# Tuning a nanobody against a manganese transport regulator

One glutamate, on a loop of the manganese transport regulator from Eubacteriales, was met by a tyrosine, a lysine and an arginine of the starting nanobody. The rest of the site spread over neighboring strands, loops and helices. All structures and outcomes here came from computer predictions of the interface, and none was measured.

The target: MKLRRTAEDYLKTIYLLSQKAEVHGTYIAEALGVSKPTVSISLKALEQEGYLMRDENRAFCLTEAGLKIAKATYERHQTFQTLLEELGVDGKTAAADASLMEHAVSPESYEDSPLRGWQKERR

The starting nanobody: DVQLVESGGGVVQPGGSLRLSCVASGYTVSSAIDGWYRQAPGKEREKVAHILVIGTAYYADSAKGRFTISRDESKNTVYLQMNSLRPEDTAAYYCRALPSSTQRVYWGQGTLVTVSS

This is the structural model for those sequences.
């Protein structure tokens, strides 16, 4: 039931961590604050569904399908966080609320909204 | 069918540069993990570099600062720019791909790089 939220959190996290280093289960567990056994179950499911694959070092890598979800989730997060900060919400509160909002708003609703890509245009 | 064709190898003096090309067919290079490996005579094949679907590149210690992996989607080609070449870089260089679509490893036939005075 909350599978979509968990999947989006994992894929976004892997997207961000992969920009810095090879991603193994331990690194994900540390980043998400979740136990290693719980992480292992979730990663296996995402791999079986075609969102992740393993490289030769057994590091987790996003597939094209996984990357699409990760980028869309990250964009929603950045948009909502920027919006809240523009409204005067402090950074920690804005980030925490954005993390909830990114899952609550469907990709379809976000794509049809005037907020789509809004934070990128502020550059 | 997936095919990988390497080119750009040759003989170069120490300190020189070469750019290897790996023309891919049967998948899109931006949707795969692509890499370059090499095998010197009498040694095991070793990774030189690879690039993730997201575009992040990783390098072997021996290649850092001297080699750059990149992709050109318009030509469906993966490159390895090799600068400051040394005699120990002499090897057969192989392109490797792990496409998202197949999730299977594919290898090219290799291109020879010789660095000597």

Residues are numbered sequentially along each chain, not by an antibody scheme. That made the target's glutamate E56, and its partners the nanobody's framework Y37 and K47 and its R96 in CDR3, the third binding loop. Every change was made in the nanobody, and each candidate was built from and compared with the current lead, initially the starting design.

1. S31->H put an imidazole ring in place of a small CDR1 serine that rested against the target's helix residue E64. The candidate ranked worse. Its placement on the target was uncertain, so there were no reliable new contacts to explain the drop.

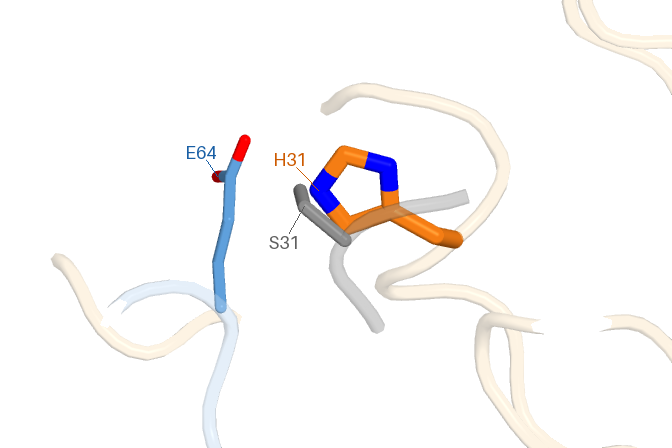
S31->H laid onto the earlier design's pose near target E64, with the old side chain gray, the new one orange and the target's residues blue. Here and below, any dashes link polar atoms that lie close in one sampled model; the text follows the consensus of the predictions, so the two can differ.

2. Q103->F swapped a polar CDR3 side chain, which only grazed the target's L52, M53 and T63, for an aromatic one. Computed binding went down, and the complex could not be modelled with confidence. Nearby leucine and methionine might seem good company for phenylalanine, but the rigid ring may have fitted poorly at this edge.

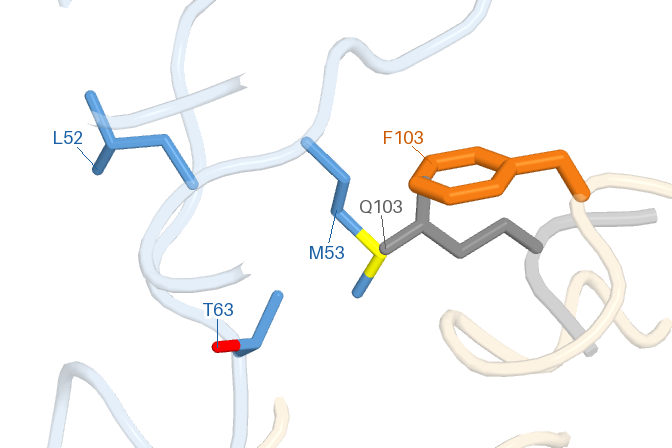
Q103->F overlaid on the earlier pose, beside target L52, M53 and T63.

3. Y58->F/L98->Q altered two loops. In CDR2, Y58 hydrogen-bonded to the target's backbone at S18, A21 and E22, while L98 in CDR3 lay against the target's M53. The pair ranked worse and gave no dependable binding position. Losing the tyrosine hydroxyl or the leucine's nonpolar contact could have mattered, but the effects could not be separated.

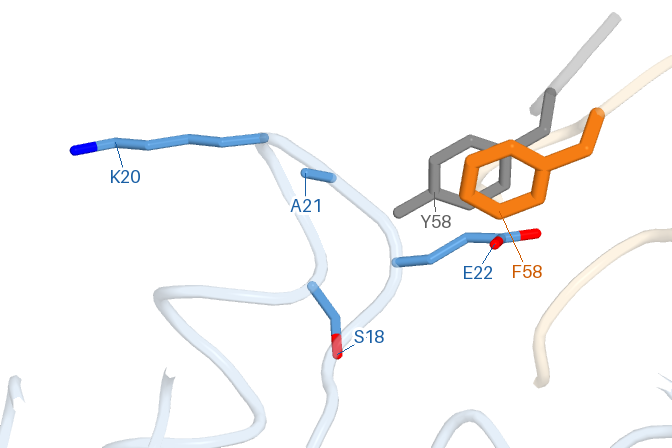
Y58->F with target S18, K20, A21 and E22.

4. S31->N replaced the serine beside target E64 with a somewhat larger amide. Predicted binding fell. Asparagine can donate a hydrogen bond to a carboxylate, but the modelled complex was too uncertain to show whether it did.

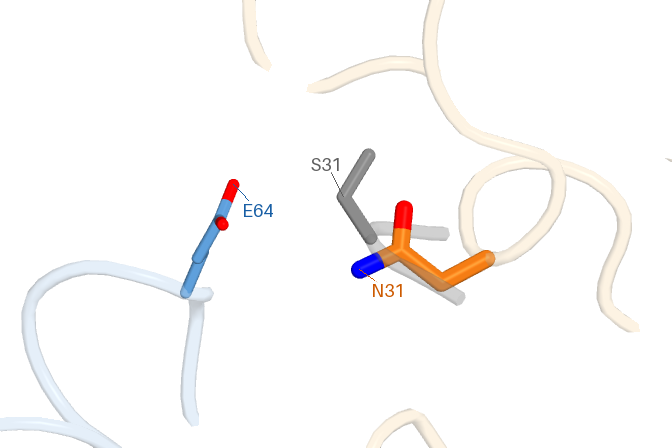
S31->N set on the earlier pose, next to target E64.

5. S31->H/L98->Q changed both the serine touching target E64 and the leucine touching target M53. This candidate ranked below the current lead, with no trustworthy placement. The histidine had already lowered the ranking by itself, and adding the glutamine did not rescue it.

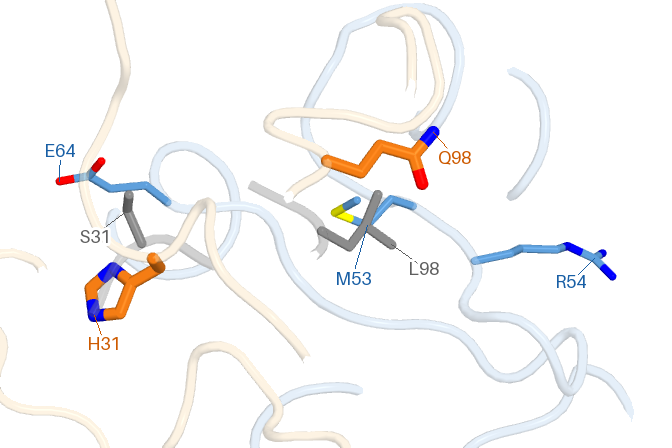
S31->H/L98->Q with target M53, R54 and E64.

6. S31->R brought a long, positively charged side chain to the serine's spot against the target's acidic E64. Computed binding dropped. The prediction did not settle on a clear arrangement, so no salt bridge could be established. Opposite charge alone was apparently not enough, and the starting design remained the current lead.

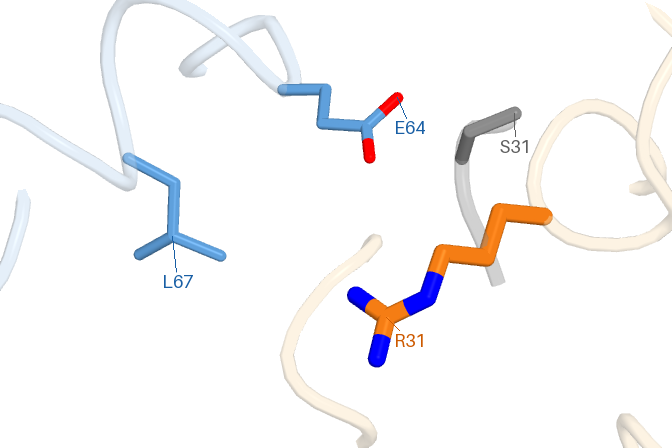
S31->R superimposed on the earlier pose, with target E64 and L67.

7. S31->H/D34->N combined histidine at the contact with target E64 and a neutral amide in place of a CDR1 aspartate that had no consistent contact with the target. The candidate ranked far better and became the current lead. H31 lay against E64, while N34 still made no lasting contact. Only D34->N distinguished this from candidate 1, so it made the difference when histidine was present. The contacts did not show why, though removing a charge may have steadied the loop or eased repulsion from an acidic site.

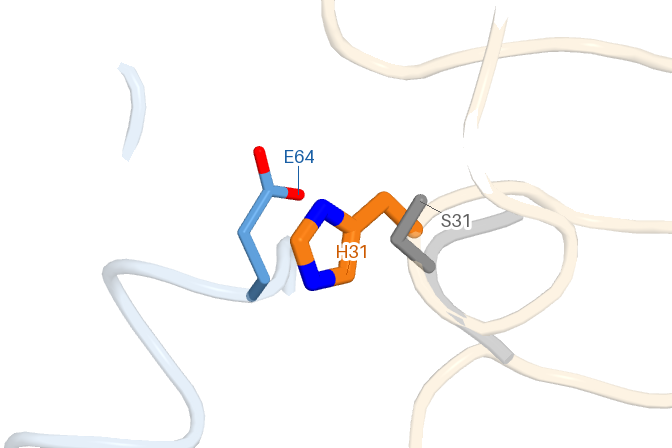
S31->H beside target E64.

8. L98->Q, now on a nanobody carrying H31 and N34, replaced a leucine that only brushed the target's strand residues M53, R54 and D55. Computed binding went up, and the change was kept. Q98 settled against M53 and hydrogen-bonded to the backbone of R54, although the nanobody's S100 lost its contact with M53. Glutamine probably suited this strand because its methylenes could lie on the methionine while its amide reached the main chain. The same change had been part of candidates 3 and 5, where its partners or the different background may have hidden its value.

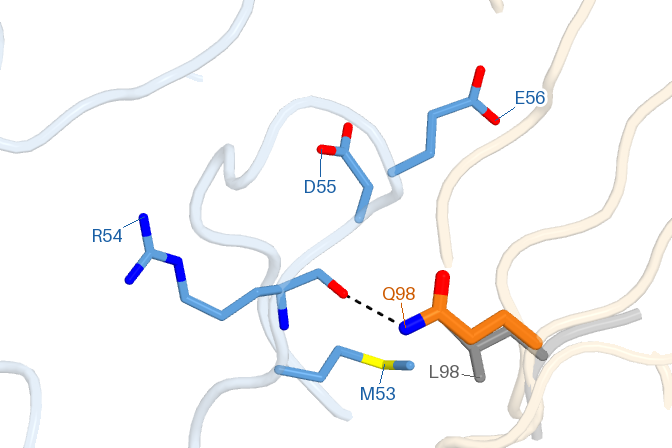
L98->Q with target M53, R54, D55 and E56.

9. I33->V/P99->R shortened a CDR1 isoleucine that touched the target's M53, D55 and C61, and replaced a CDR3 proline that skimmed M53. The result ranked far worse. V33 retained only the M53 contact, and R99 hardly reached that residue. New contacts elsewhere, from nanobody H50, L52 and Y58 to target D55, C61 and E22 respectively, did not compensate. Looser packing at 33, the loss of proline's stiffness, or both could have been responsible.

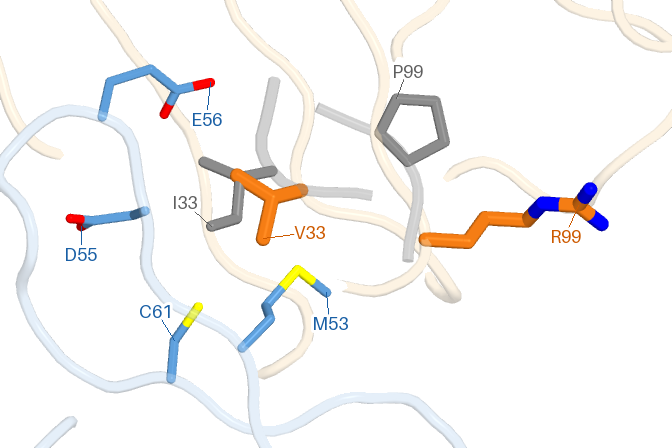
I33->V/P99->R with target M53, D55, E56 and C61.

10. S100->T added a methyl group to a CDR3 serine that sat against target T63 and hydrogen-bonded to target E64. The ranking was essentially unchanged, so the current lead kept its serine. T100 preserved both interactions and also reached the target's M53, an extra contact that seemed to be worth little.

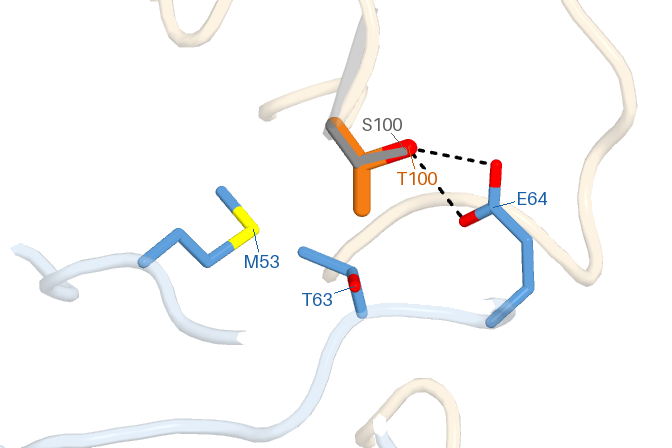
S100->T with target M53, T63 and E64.

11. S100->A removed the hydroxyl from the same serine, the partner of target T63 and E64. Computed binding held about level, and the change was not adopted. A100 stayed against T63 without the hydrogen bond to E64. That bond probably contributed little, as often happens when water can satisfy the same groups.

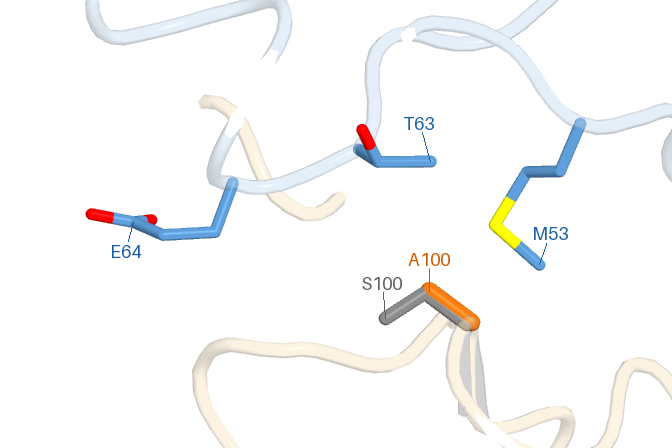
S100->A with target M53, T63 and E64.

12. Y58->L put a branched hydrocarbon in place of the tyrosine, which in the current lead leaned on target A21 and hydrogen-bonded to the backbone of S18 and A21. The two designs ranked about equally, and tyrosine stayed. L58 made only glancing contact with target E22. Meanwhile, nanobody T56 gained a hydrogen bond to the S18 backbone, and nanobody I54 lost touch with target L62. The new bond may have offset some of the losses.

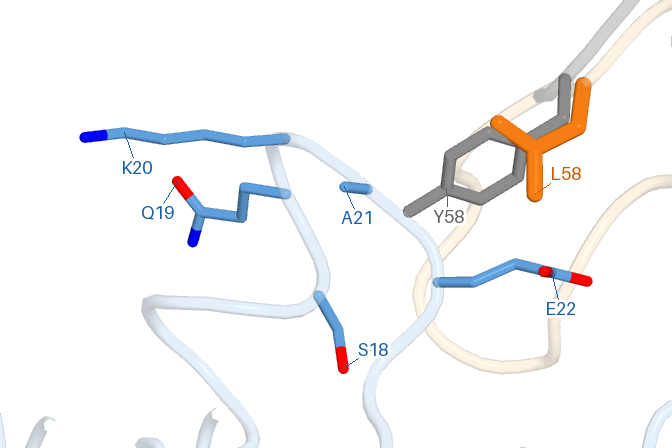
Y58->L with target S18, Q19, K20, A21 and E22.

13. H31->M exchanged the ring lying against target E64 for a flexible, nonpolar chain. Predicted binding fell sharply. M31 still touched E64, so the contacts alone did not explain the loss. A polar ring may be a better neighbor for a carboxylate than a thioether is.

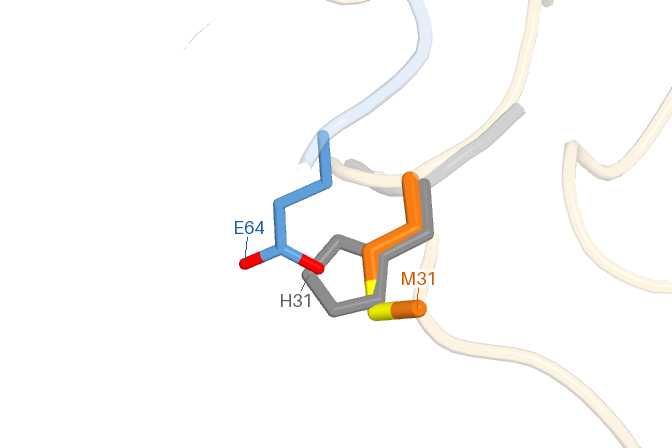
H31->M beside target E64.

14. I33->R/Q98->D introduced two charges. I33 had covered the target's M53, D55 and C61, and Q98 had touched M53 while bonding to the target's backbone at R54. This candidate ranked far below the current lead and could not be placed reliably. Charged groups may have been costly against the largely nonpolar methionine and cysteine, but neither change was tested alone.

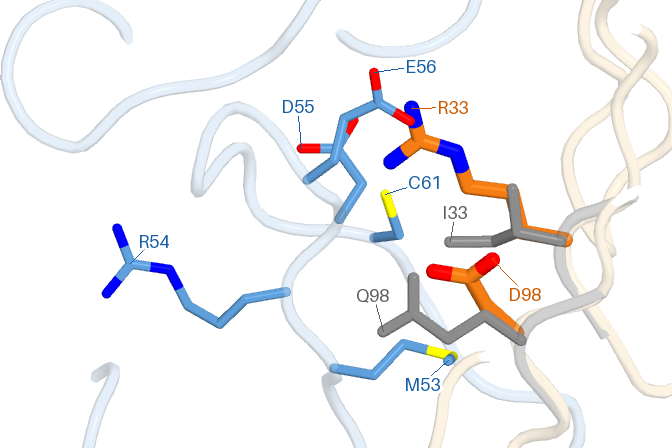
I33->R/Q98->D laid over the earlier pose, with target M53, R54, D55, E56 and C61.

15. H31->S/Q98->L restored the starting residues at the contact with target E64 and the contact with target M53 and R54, leaving N34 as the only difference from the start. Computed binding went down steeply. S31 and L98 still touched E64 and M53, but the bond to the R54 backbone disappeared, as did the contact of nanobody I33 with target D55. N34 alone therefore fell well short of the current lead, which suggested that it worked together with the restored positions' newer residues.

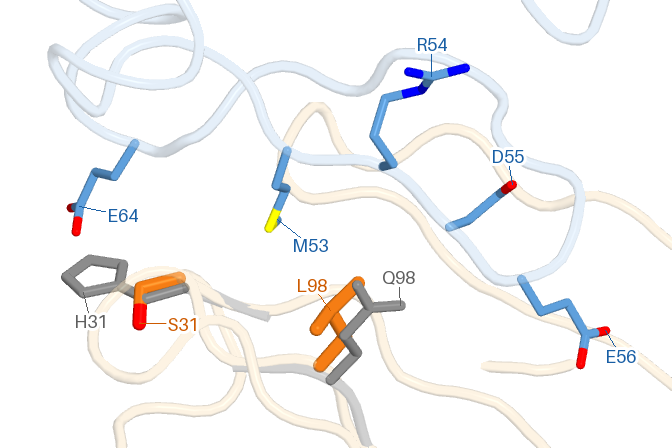
H31->S/Q98->L with target M53, R54, D55, E56 and E64.

16. Y58->R placed arginine where tyrosine rested on target A21 and bonded to the backbone of S18 and A21. It ranked better and became the current lead. R58 made the same contacts, while nanobody R96 lost some close contact with target E56 but kept its salt bridge. No new contact accounted for the gain. Arginine's charged hydrogen-bond donors may have suited the backbone carbonyls where the target's helix gave way to a loop.

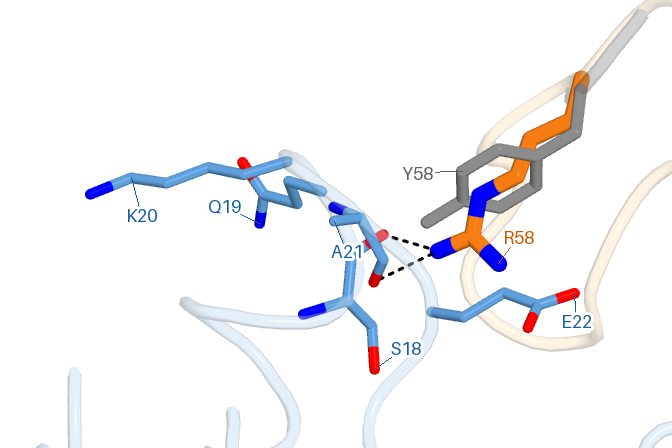
Y58->R with target S18, Q19, K20, A21 and E22.

17. R58->S/S100->N shortened the residue bonded to the target's S18 and A21 backbone, and enlarged the one touching target T63 and E64. The ranking went down. S58 no longer held on to the target, and N100 touched target M53 and T63 without bonding to E64. Nanobody Y37 and I54 also lost their contacts with target E56 and Y15 respectively, while nanobody H50 picked up E56 and nanobody L52 met target C61. Lost reach at 58 was a plausible cause, but the second change and the wider rearrangement left that open.

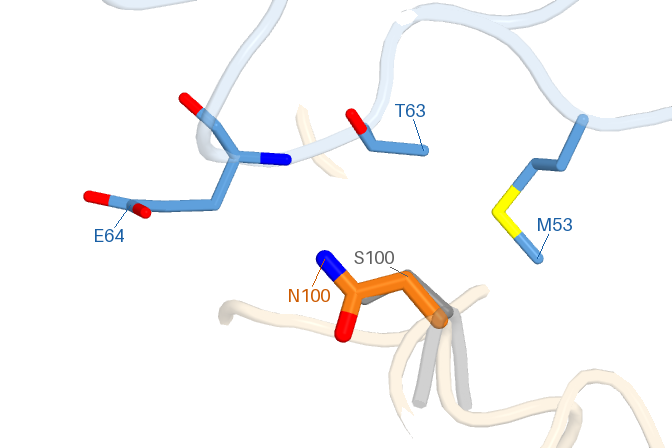
S100->N with target M53, T63 and E64.

18. R58->H substituted a compact ring for the arginine that lay on target A21 and bonded to the S18 and A21 backbone. Computed binding declined, so arginine was retained. H58 merely brushed S18 and made neither bond. Being shorter and mostly uncharged, histidine probably could not reproduce arginine's hold on the backbone.

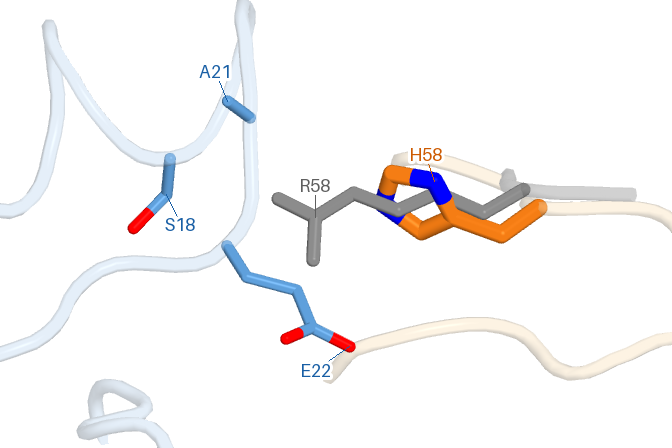
R58->H with target S18, A21 and E22.

The best design overall was candidate 16, which carried S31->H/D34->N/Y58->R/L98->Q. It ranked far better than the start, and its interface was predicted with confidence.

Its sequence: DVQLVESGGGVVQPGGSLRLSCVASGYTVSHAINGWYRQAPGKEREKVAHILVIGTARYADSAKGRFTISRDESKNTVYLQMNSLRPEDTAAYYCRAQPSSTQRVYWGQGTLVTVSS

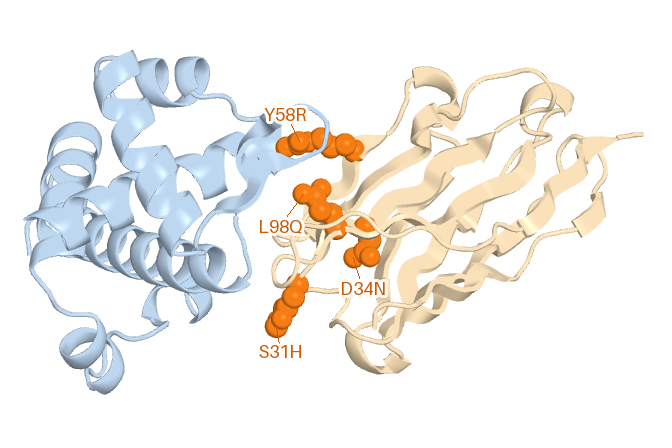
The whole final complex, with the target pale blue, the nanobody pale orange and the side chains that differ from the start as orange spheres.

The predictions favored a binder that paired nonpolar contacts with hydrogen bonds to the target's backbone. In the best design, nanobody Y37, K47 and R96 surrounded target E56, and nanobody I54 sat among target Y15, S18, L62 and L67, although none of those four positions was varied. Over the target's strands, the favored residues were isoleucine at 33, covering M53 and C61, and glutamine at 98, reaching the R54 backbone. At 58, a long, positive hydrogen-bond donor ranked best against target S18 and A21. Beside target E64, histidine at 31 was favored, but only with neutral asparagine at 34. Position 100 accepted serine, threonine or alanine about equally.

The predictions argued against methionine at 31, histidine at 58 and phenylalanine at 103, and against enlarging residue 31 while D34 remained. They also strongly disfavored both candidates that disturbed I33, whether by shrinking it alongside a change at P99 or by placing charges at 33 and 98 next to the target's M53.